# Antibody mutations at an arginine-bearing loop of a bacterial glutaredoxin

An arginine, long and positively charged, sits between a histidine and a threonine in a loop of the target, a bacterial glutaredoxin domain-containing protein. An antibody Fv was designed against this loop and the neighboring helix. All structures and binding outcomes here were predicted in silico from a model's scoring of the interface, not measured.

Target: MKEVIVYSKNLCGYCVQAKNWLKSKNIEFKEINIEEQLEAREFVISQGHRTMPQIYIEGQSIGGYQQLIQLNESAFN

Starting Fv: VH: QVQLVQSGGEVKKPGASVKVSCKASGYNFNKYIISWVRQAPGQGLEWMGWIIPKNLVTKYAQKVQGRVSMTIDTHTSTANMELRSLRSDDTAVYYCAKDDPSGKYYSPADDGNVWGQGTTVTVSS VL: DVVMTQSPLSLPVTLGQPASISCRSSQSLLDFEDDNLLSWFQQRPGQSPRRLIYKASNRASGVPDRFSGSGSGTDFTLKISRVEAEDVGVYYCMQSVFPPYTFGGGTKVEIK

Backbone model:
Amino acid sequence: MKEVIVYSKNLCGYCVQAKNWLKSKNIEFKEINIEEQLEAREFVISQGHRTMPQIYIEGQSIGGYQQLIQLNESAFN
Amino acid sequence: QVQLVQSGGEVKKPGASVKVSCKASGYNFNKYIISWVRQAPGQGLEWMGWIIPKNLVTKYAQKVQGRVSMTIDTHTSTANMELRSLRSDDTAVYYCAKDDPSGKYYSPADDGNVWGQGTTVTVSS
Amino acid sequence: DVVMTQSPLSLPVTLGQPASISCRSSQSLLDFEDDNLLSWFQQRPGQSPRRLIYKASNRASGVPDRFSGSGSGTDFTLKISRVEAEDVGVYYCMQSVFPPYTFGGGTKVEIK
């Protein structure tokens, strides 16, 4: 199973939806809240991201919620 | 003083490639994004992409995806943009510009005149 | 892609009079910190563009205080309180929330 990281923030509806979508597919993921970790905030800004969530699969950015839900399950194997 | 100095203008035939250079000085090159913007004769500004010198992350506009490469030479503080498979509608002035990736603070050195002087690329048969 | 719509496309003004330029985006330009990532650029004839306004309402260094920006979300305005001859040129808004970054079509300001 590929490593999945969800960068999130507090009070973020699409962050909740992204996590729920992953859970519904039985896909394990790590959540990093950018409001709790300054280094994570600096990382997402350094990658040119300005919105949340941001989803990474094996260290590669796939975008946010809308991009996530368009993936088939083979993207996670 | 912040300065971006671009390479000279070029005349190319369709199907060729062009490489435009942008030498930066007067600021911490790795701290800021370099954007590439073009302007066809008599037209508005069109964003082509950016590169982040610190980590070499790039984003390209869909219209040029697959034909463009943006690179960094950190030793010389130079950004390069290569556009391949040139067409007549690629005729434009090409600009490099630095930008603040955080959007939170601008240093005084980053304000105002942070664009290169432009490089005219003419594609004609 | 975020579509940026400017109006008017052409703006003839009398010296010393106010000018107002509208920019509307197809999506909210608020980032995850609730900043509006909307810039205004000026391009004088024959010159490179220069940034006048960042984050919708902040003047860039060296920009005269007759320039002001306002707006939030999807609707933004650039105002020039008293137009001077040096203000002739094309003005562009640009969003920087969603790559690819996109410009409005431009507003040509000229003295009538």

H: and L: mark the antibody's heavy and light chains, each numbered sequentially, and residues without a prefix belong to the target. Each round was compared with the parent sequence, the best design up to that point.

## The light-chain loops around R50

Round 1 tested L:F32G in CDR-L1. The phenylalanine had packed against K9, I34, V44, I45, R50, T51 and M52, and shared a backbone-to-backbone hydrogen bond with R50. The mutation was computed to be highly unfavorable, and the model could no longer place the antibody reliably. Glycine probably left a largely nonpolar pocket empty and loosened the loop.

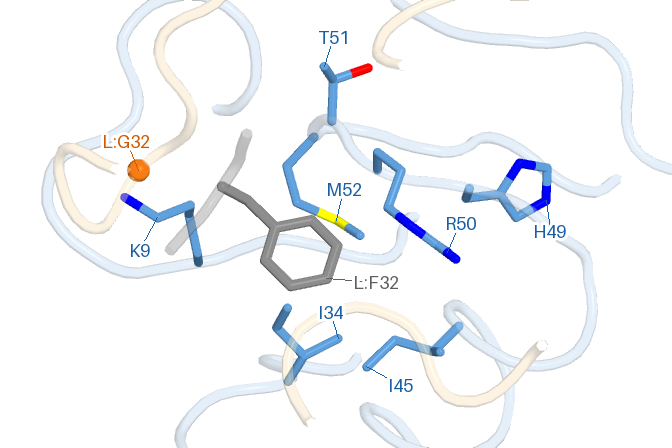
L:F32G laid onto the parent's pose near K9, I34, R50 and M52, with the old side chain gray, the new one orange and target residues blue. These views use one predicted model apiece and draw its polar contacts as dashes; some don't hold up in repeat predictions, and the text doesn't count them.

Round 2 combined L:L29I and L:D31S with L:S96D in CDR-L3. L:L29 had made no stable contact, L:D31 had rested on R50, and L:S96 had grazed it. The variant was predicted to bind more tightly and became the parent sequence. L:D96 formed a salt bridge with R50 and hydrogen-bonded to it through its own backbone, while L:V97 settled against T51. L:S31 only brushed R50, and L:I29 stayed clear of the target. A better-seated CDR-L3 may explain the gain, though no mutation was tested alone.

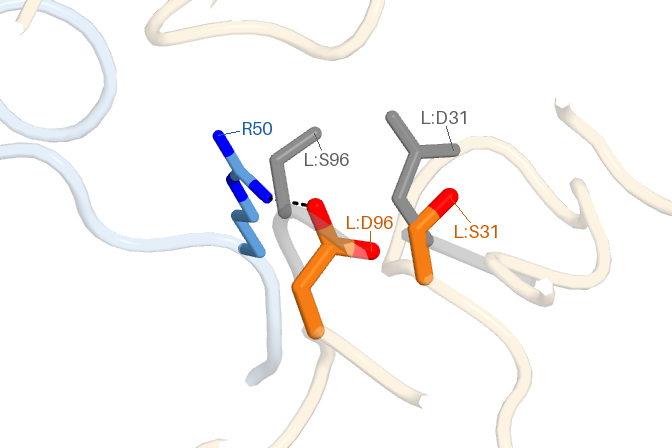
L:S96D and L:D31S beside R50.

Round 3 introduced L:L37P, L:D96E and L:V97P. L:L37 had packed on R50, L:D96 had made both polar bonds to it, and L:V97 had touched T51. This design was far inferior by the score. L:P37 still met R50 and L:F32 added H49, but L:P97 only skimmed R50 and T51, and L:E96 kept the salt bridge without the backbone bond. The prolines or the longer acid may have distorted the fit.

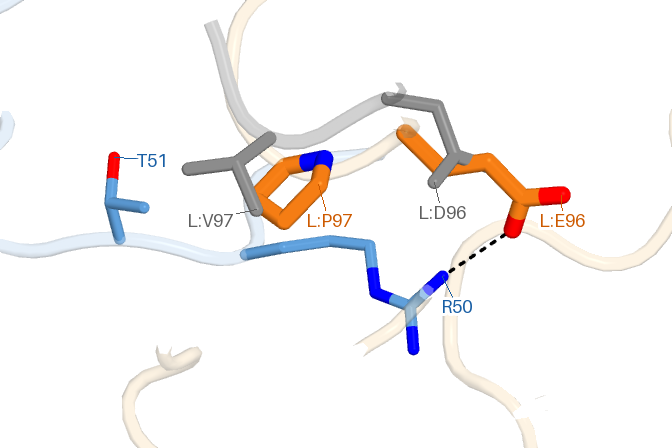
L:D96E and L:V97P with R50 and T51.

In round 4, L:S31I and L:L37R replaced a serine at the edge of R50 and a leucine lying against it. Binding was predicted to be weaker, and the antibody adopted a different pose. L:I31 reached I45, while L:R37 lay near R41, where repulsion between positive charges may have contributed.

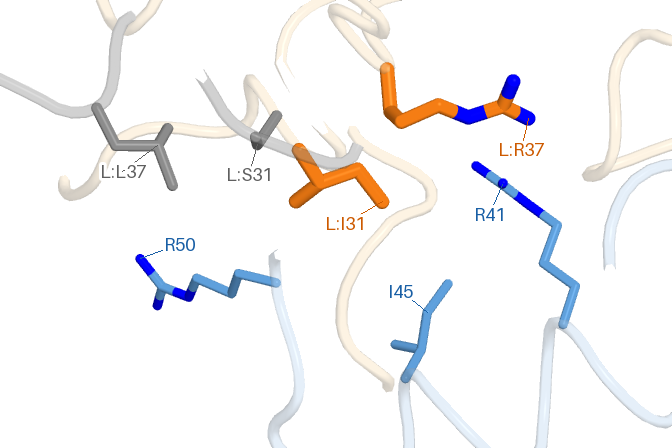
L:S31I and L:L37R among R41, I45 and R50.

## The flanks near S46, Q47 and K9

Round 5 made H:I52S in CDR-H2, where the isoleucine had leaned on Q47. The score was essentially unchanged, and the parent sequence was kept. The serine found no lasting contact, and L:V97 came off T51, so neither piece of packing appeared essential.

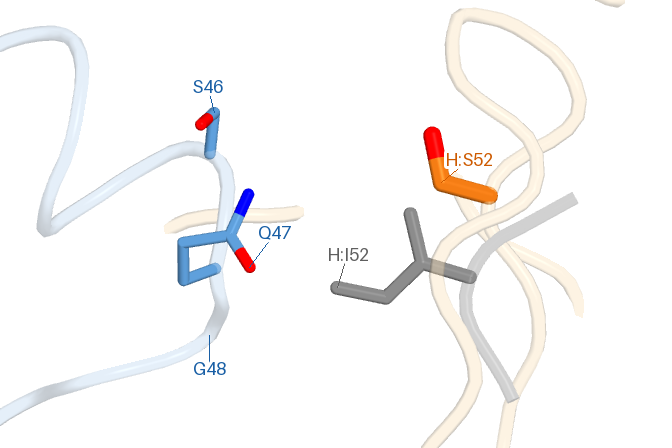
H:I52S next to S46, Q47 and G48.

Round 6 tried L:D34W, replacing an aspartate in faint contact with K9. The mutation was computed to be unfavorable. Tryptophan merely grazed K9 and L11, so its bulk earned little packing, and a weak attraction to the lysine may have been lost.

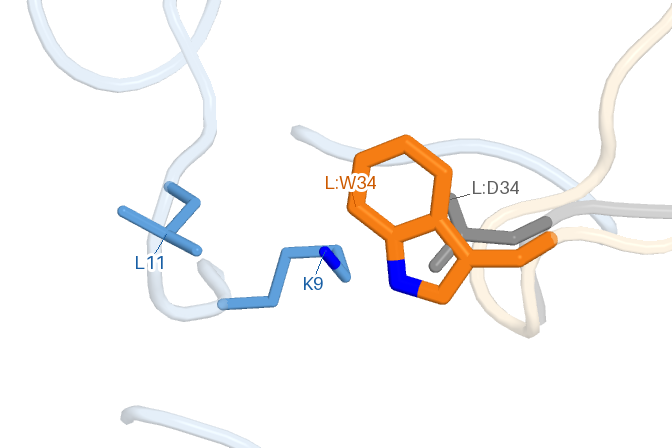
L:D34W near K9 and L11.

Round 7 brought together H:D100S, L:S31K and L:E33D. H:D100 and L:S31 had both lightly touched R50, and L:E33 had formed a salt bridge with R41. The variant was much inferior by the score, with no dependable binding pose. Removing an acid and adding a lysine beside R50 plausibly worked against its positive charge, but this round could not separate the mutations.

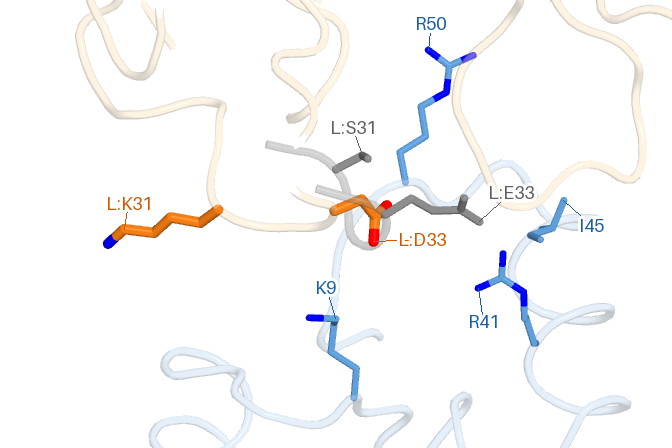
L:E33D and L:S31K laid onto the parent's pose, with K9, R41, I45 and R50.

Round 8 consisted of H:N55R, H:S102E and L:L30S. H:N55 had hydrogen-bonded to the backbone of S46, H:S102 had lacked a steady partner, and L:L30 had brushed T51. Predicted binding was far weaker. H:R55 lay against S46 without the hydrogen bond, H:E102 hardly reached S46, and L:S30 lost touch with the target. The missing bond or the loss of leucine's support within CDR-L1 could have been responsible.

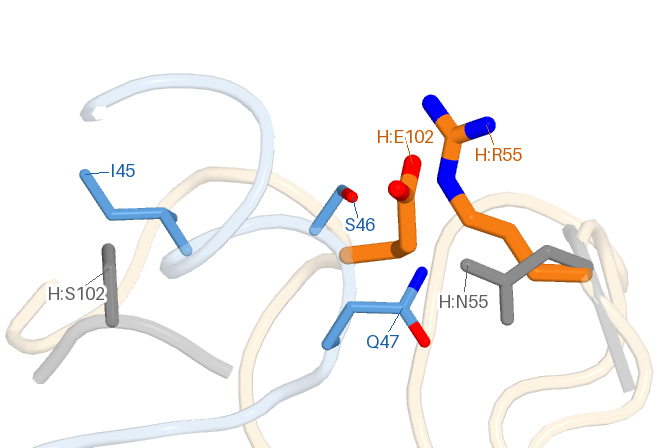
H:N55R and H:S102E along I45, S46 and Q47.

Round 9 paired L:D34P with L:Y101K. The aspartate had been marginally in contact with K9, and the tyrosine with G48 and R50. The pair was computed to be strongly unfavorable. Neither new residue held a contact, and L:D96 lost its backbone bond to R50, although H:K104 picked up E42. Lysine near R50 may have unsettled CDR-L3, or proline may have strained CDR-L1.

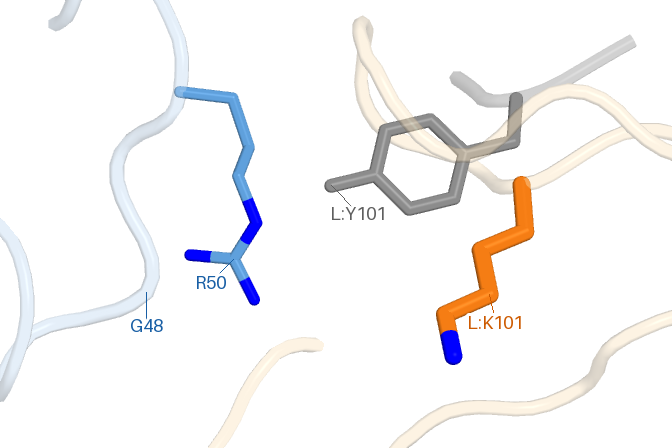
L:Y101K with G48 and R50.

## The region of R41 and T51

Round 10 altered CDR-L1 with L:L30V, L:F32L and L:D34E. L:F32 had filled the pocket, while L:L30 and L:D34 had skimmed T51 and K9, respectively. By the score, the result was greatly inferior. L:V30 and L:E34 kept those light contacts. L:L32 retained the backbone bond but packed only on R50 and T51, making the underfilled pocket the likeliest cause, in line with round 1.

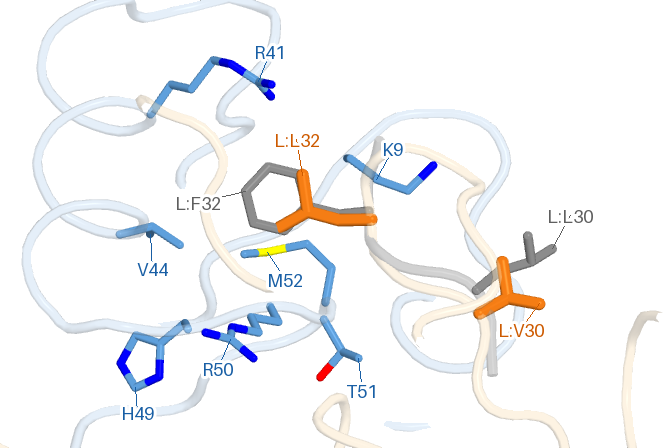
L:F32L and L:L30V with K9, V44, R50, T51 and M52.

Round 11 tested L:E33D alone, shortening the acid paired with R41. This design was predicted to bind more tightly and took over as the parent sequence. The salt bridge persisted, so the contacts did not explain the gain, though a shorter side chain may lose less freedom on pairing. The result also pointed to H:D100S, L:S31K or the combination as the problem in round 7.

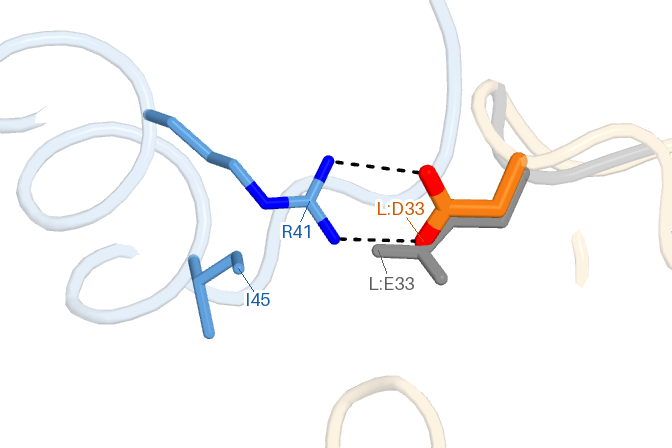
L:E33D beside R41 and I45.

Round 12 combined H:W50T and L:V97Q, at residues that had packed on G48 and T51, respectively. The mutations were computed to be very unfavorable, and no trustworthy pose emerged. Glycine has no side chain, so a flat ring can lie close against it, and threonine probably could not cover that surface. A polar glutamine by T51 may also have contributed.

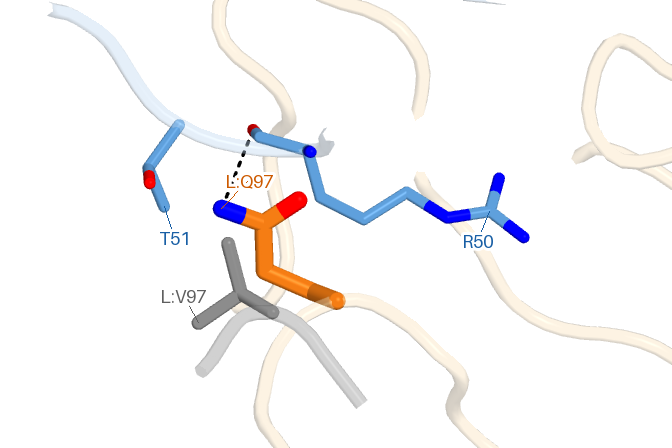
L:V97Q with R50 and T51.

## The helix face and the neighbors of R50

Round 13 made H:S102Y in CDR-H3, where the serine now lightly touched I45 and R50. The mutation was computed to be about neutral and was not retained. The tyrosine packed on I45, but that contact alone brought no clear benefit.

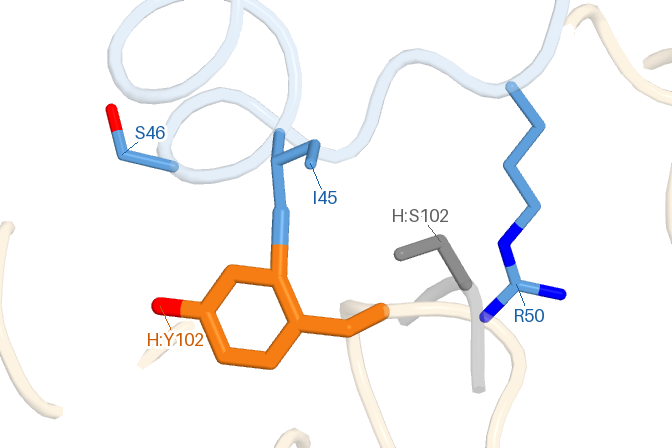
H:S102Y near I45, S46 and R50.

Round 14 introduced H:I52N, H:V57L and L:S31Q. H:I52 had rested on Q47, H:V57 had grazed it, and L:S31 had grazed R50. The variant scored about level with the parent sequence, which stayed in place. H:N52 hydrogen-bonded to the S46 backbone, H:L57 and H:W50 packed on Q47, and L:Q31 met R50. These gains may have been offset as L:F32 left I45, L:L37 left R50 and L:V97 left T51.

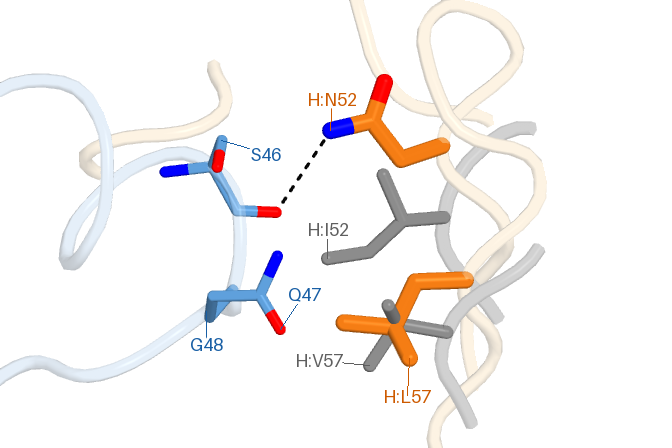
H:I52N and H:V57L with S46, Q47 and G48.

Round 15 joined H:P101L to H:S102Y, replacing two residues with only glancing contacts to I45 and R50. The design was superior by the score and became the parent sequence. H:L101 covered I45 and H:Y102 now lay against R50, while L:F32 gave up V44 and I45. Since the tyrosine alone had been neutral, the leucine appeared necessary, either for its own nonpolar packing or for steering the ring toward the arginine.

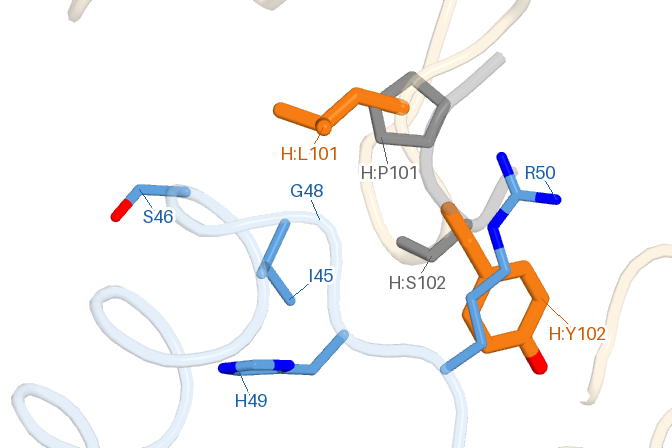
H:P101L and H:S102Y around I45, H49 and R50.

Round 16 tested L:D96M, removing the aspartate that held R50 by a salt bridge and a backbone hydrogen bond. Predicted binding hardly changed, and the aspartate was kept. Methionine preserved only the backbone bond, suggesting that the charge was dispensable in this parent. That bond had been lost in rounds 3 and 9, and may have mattered more.

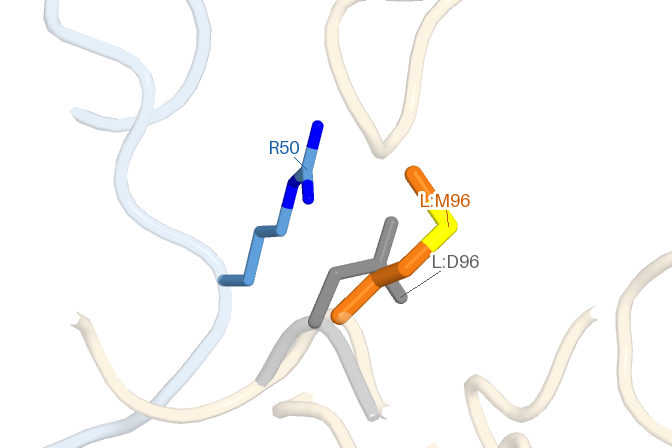
L:D96M beside R50.

Round 17 combined H:Y102E and L:D33Q. The tyrosine had packed on R50, and the aspartate had paired with R41. The variant was predicted to bind more weakly and was set aside. H:E102 only brushed I45 and R50, and L:Q33 reduced the salt bridge to a hydrogen bond. L:Y101 lost its packing on R50, although L:F32 regained V44 and I45. Poorer cover of R50 or the weaker link to R41 could account for the decline.

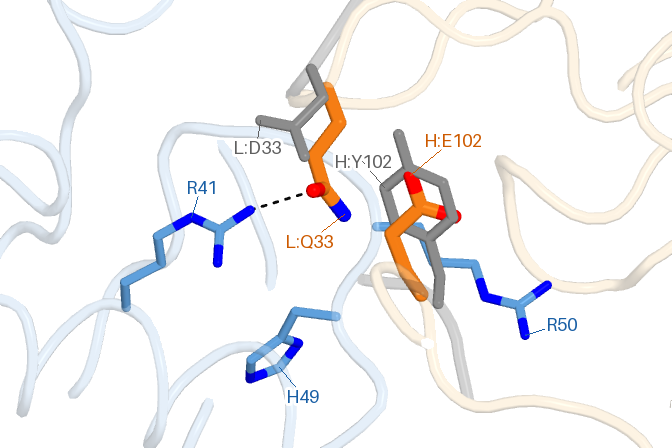
H:Y102E and L:D33Q with R41, H49 and R50.

## What the target wants from a binder

The best design came from round 15 and carried L:L29I, L:D31S, L:E33D, L:S96D, H:P101L and H:S102Y. It was far superior to the starting Fv by the score, with a confidently modelled interface.

Final Fv: VH: QVQLVQSGGEVKKPGASVKVSCKASGYNFNKYIISWVRQAPGQGLEWMGWIIPKNLVTKYAQKVQGRVSMTIDTHTSTANMELRSLRSDDTAVYYCAKDDLYGKYYSPADDGNVWGQGTTVTVSS VL: DVVMTQSPLSLPVTLGQPASISCRSSQSILSFDDDNLLSWFQQRPGQSPRRLIYKASNRASGVPDRFSGSGSGTDFTLKISRVEAEDVGVYYCMQDVFPPYTFGGGTKVEIK

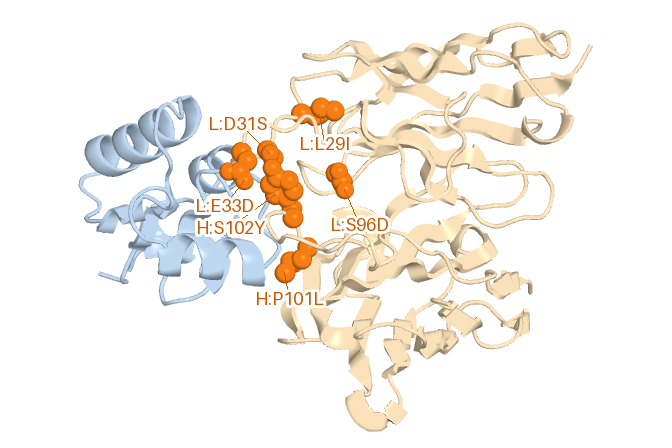
The final complex, with the target pale blue, the binder pale orange and side chains that differ from the start as orange spheres.

The predictions favored phenylalanine at L:32, filling the pocket lined by K9, I34 and H49 through M52. They also favored enclosing R50, with backbone hydrogen bonds from L:F32, L:D96 and H:D100 and packing from L:L37, L:Y101 and H:Y102. An acid at L:96 was optional, whereas R41 was best matched by a short acid at L:33.

Nonpolar side chains suited the surroundings: leucine at H:101 over I45, and L:V97 and L:F98 against T51. H:W50 on G48 and the H:N55 bond to S46 looked worth keeping, though both were changed only alongside other mutations. H:52 tolerated small polar residues.

The predictions argued against shrinking L:F32 or placing tryptophan at L:34. With less certainty, because these changes came in combinations, they also disfavored positive charges near R41 or R50, new prolines at L:34, L:37 or L:97, and glutamate at H:102.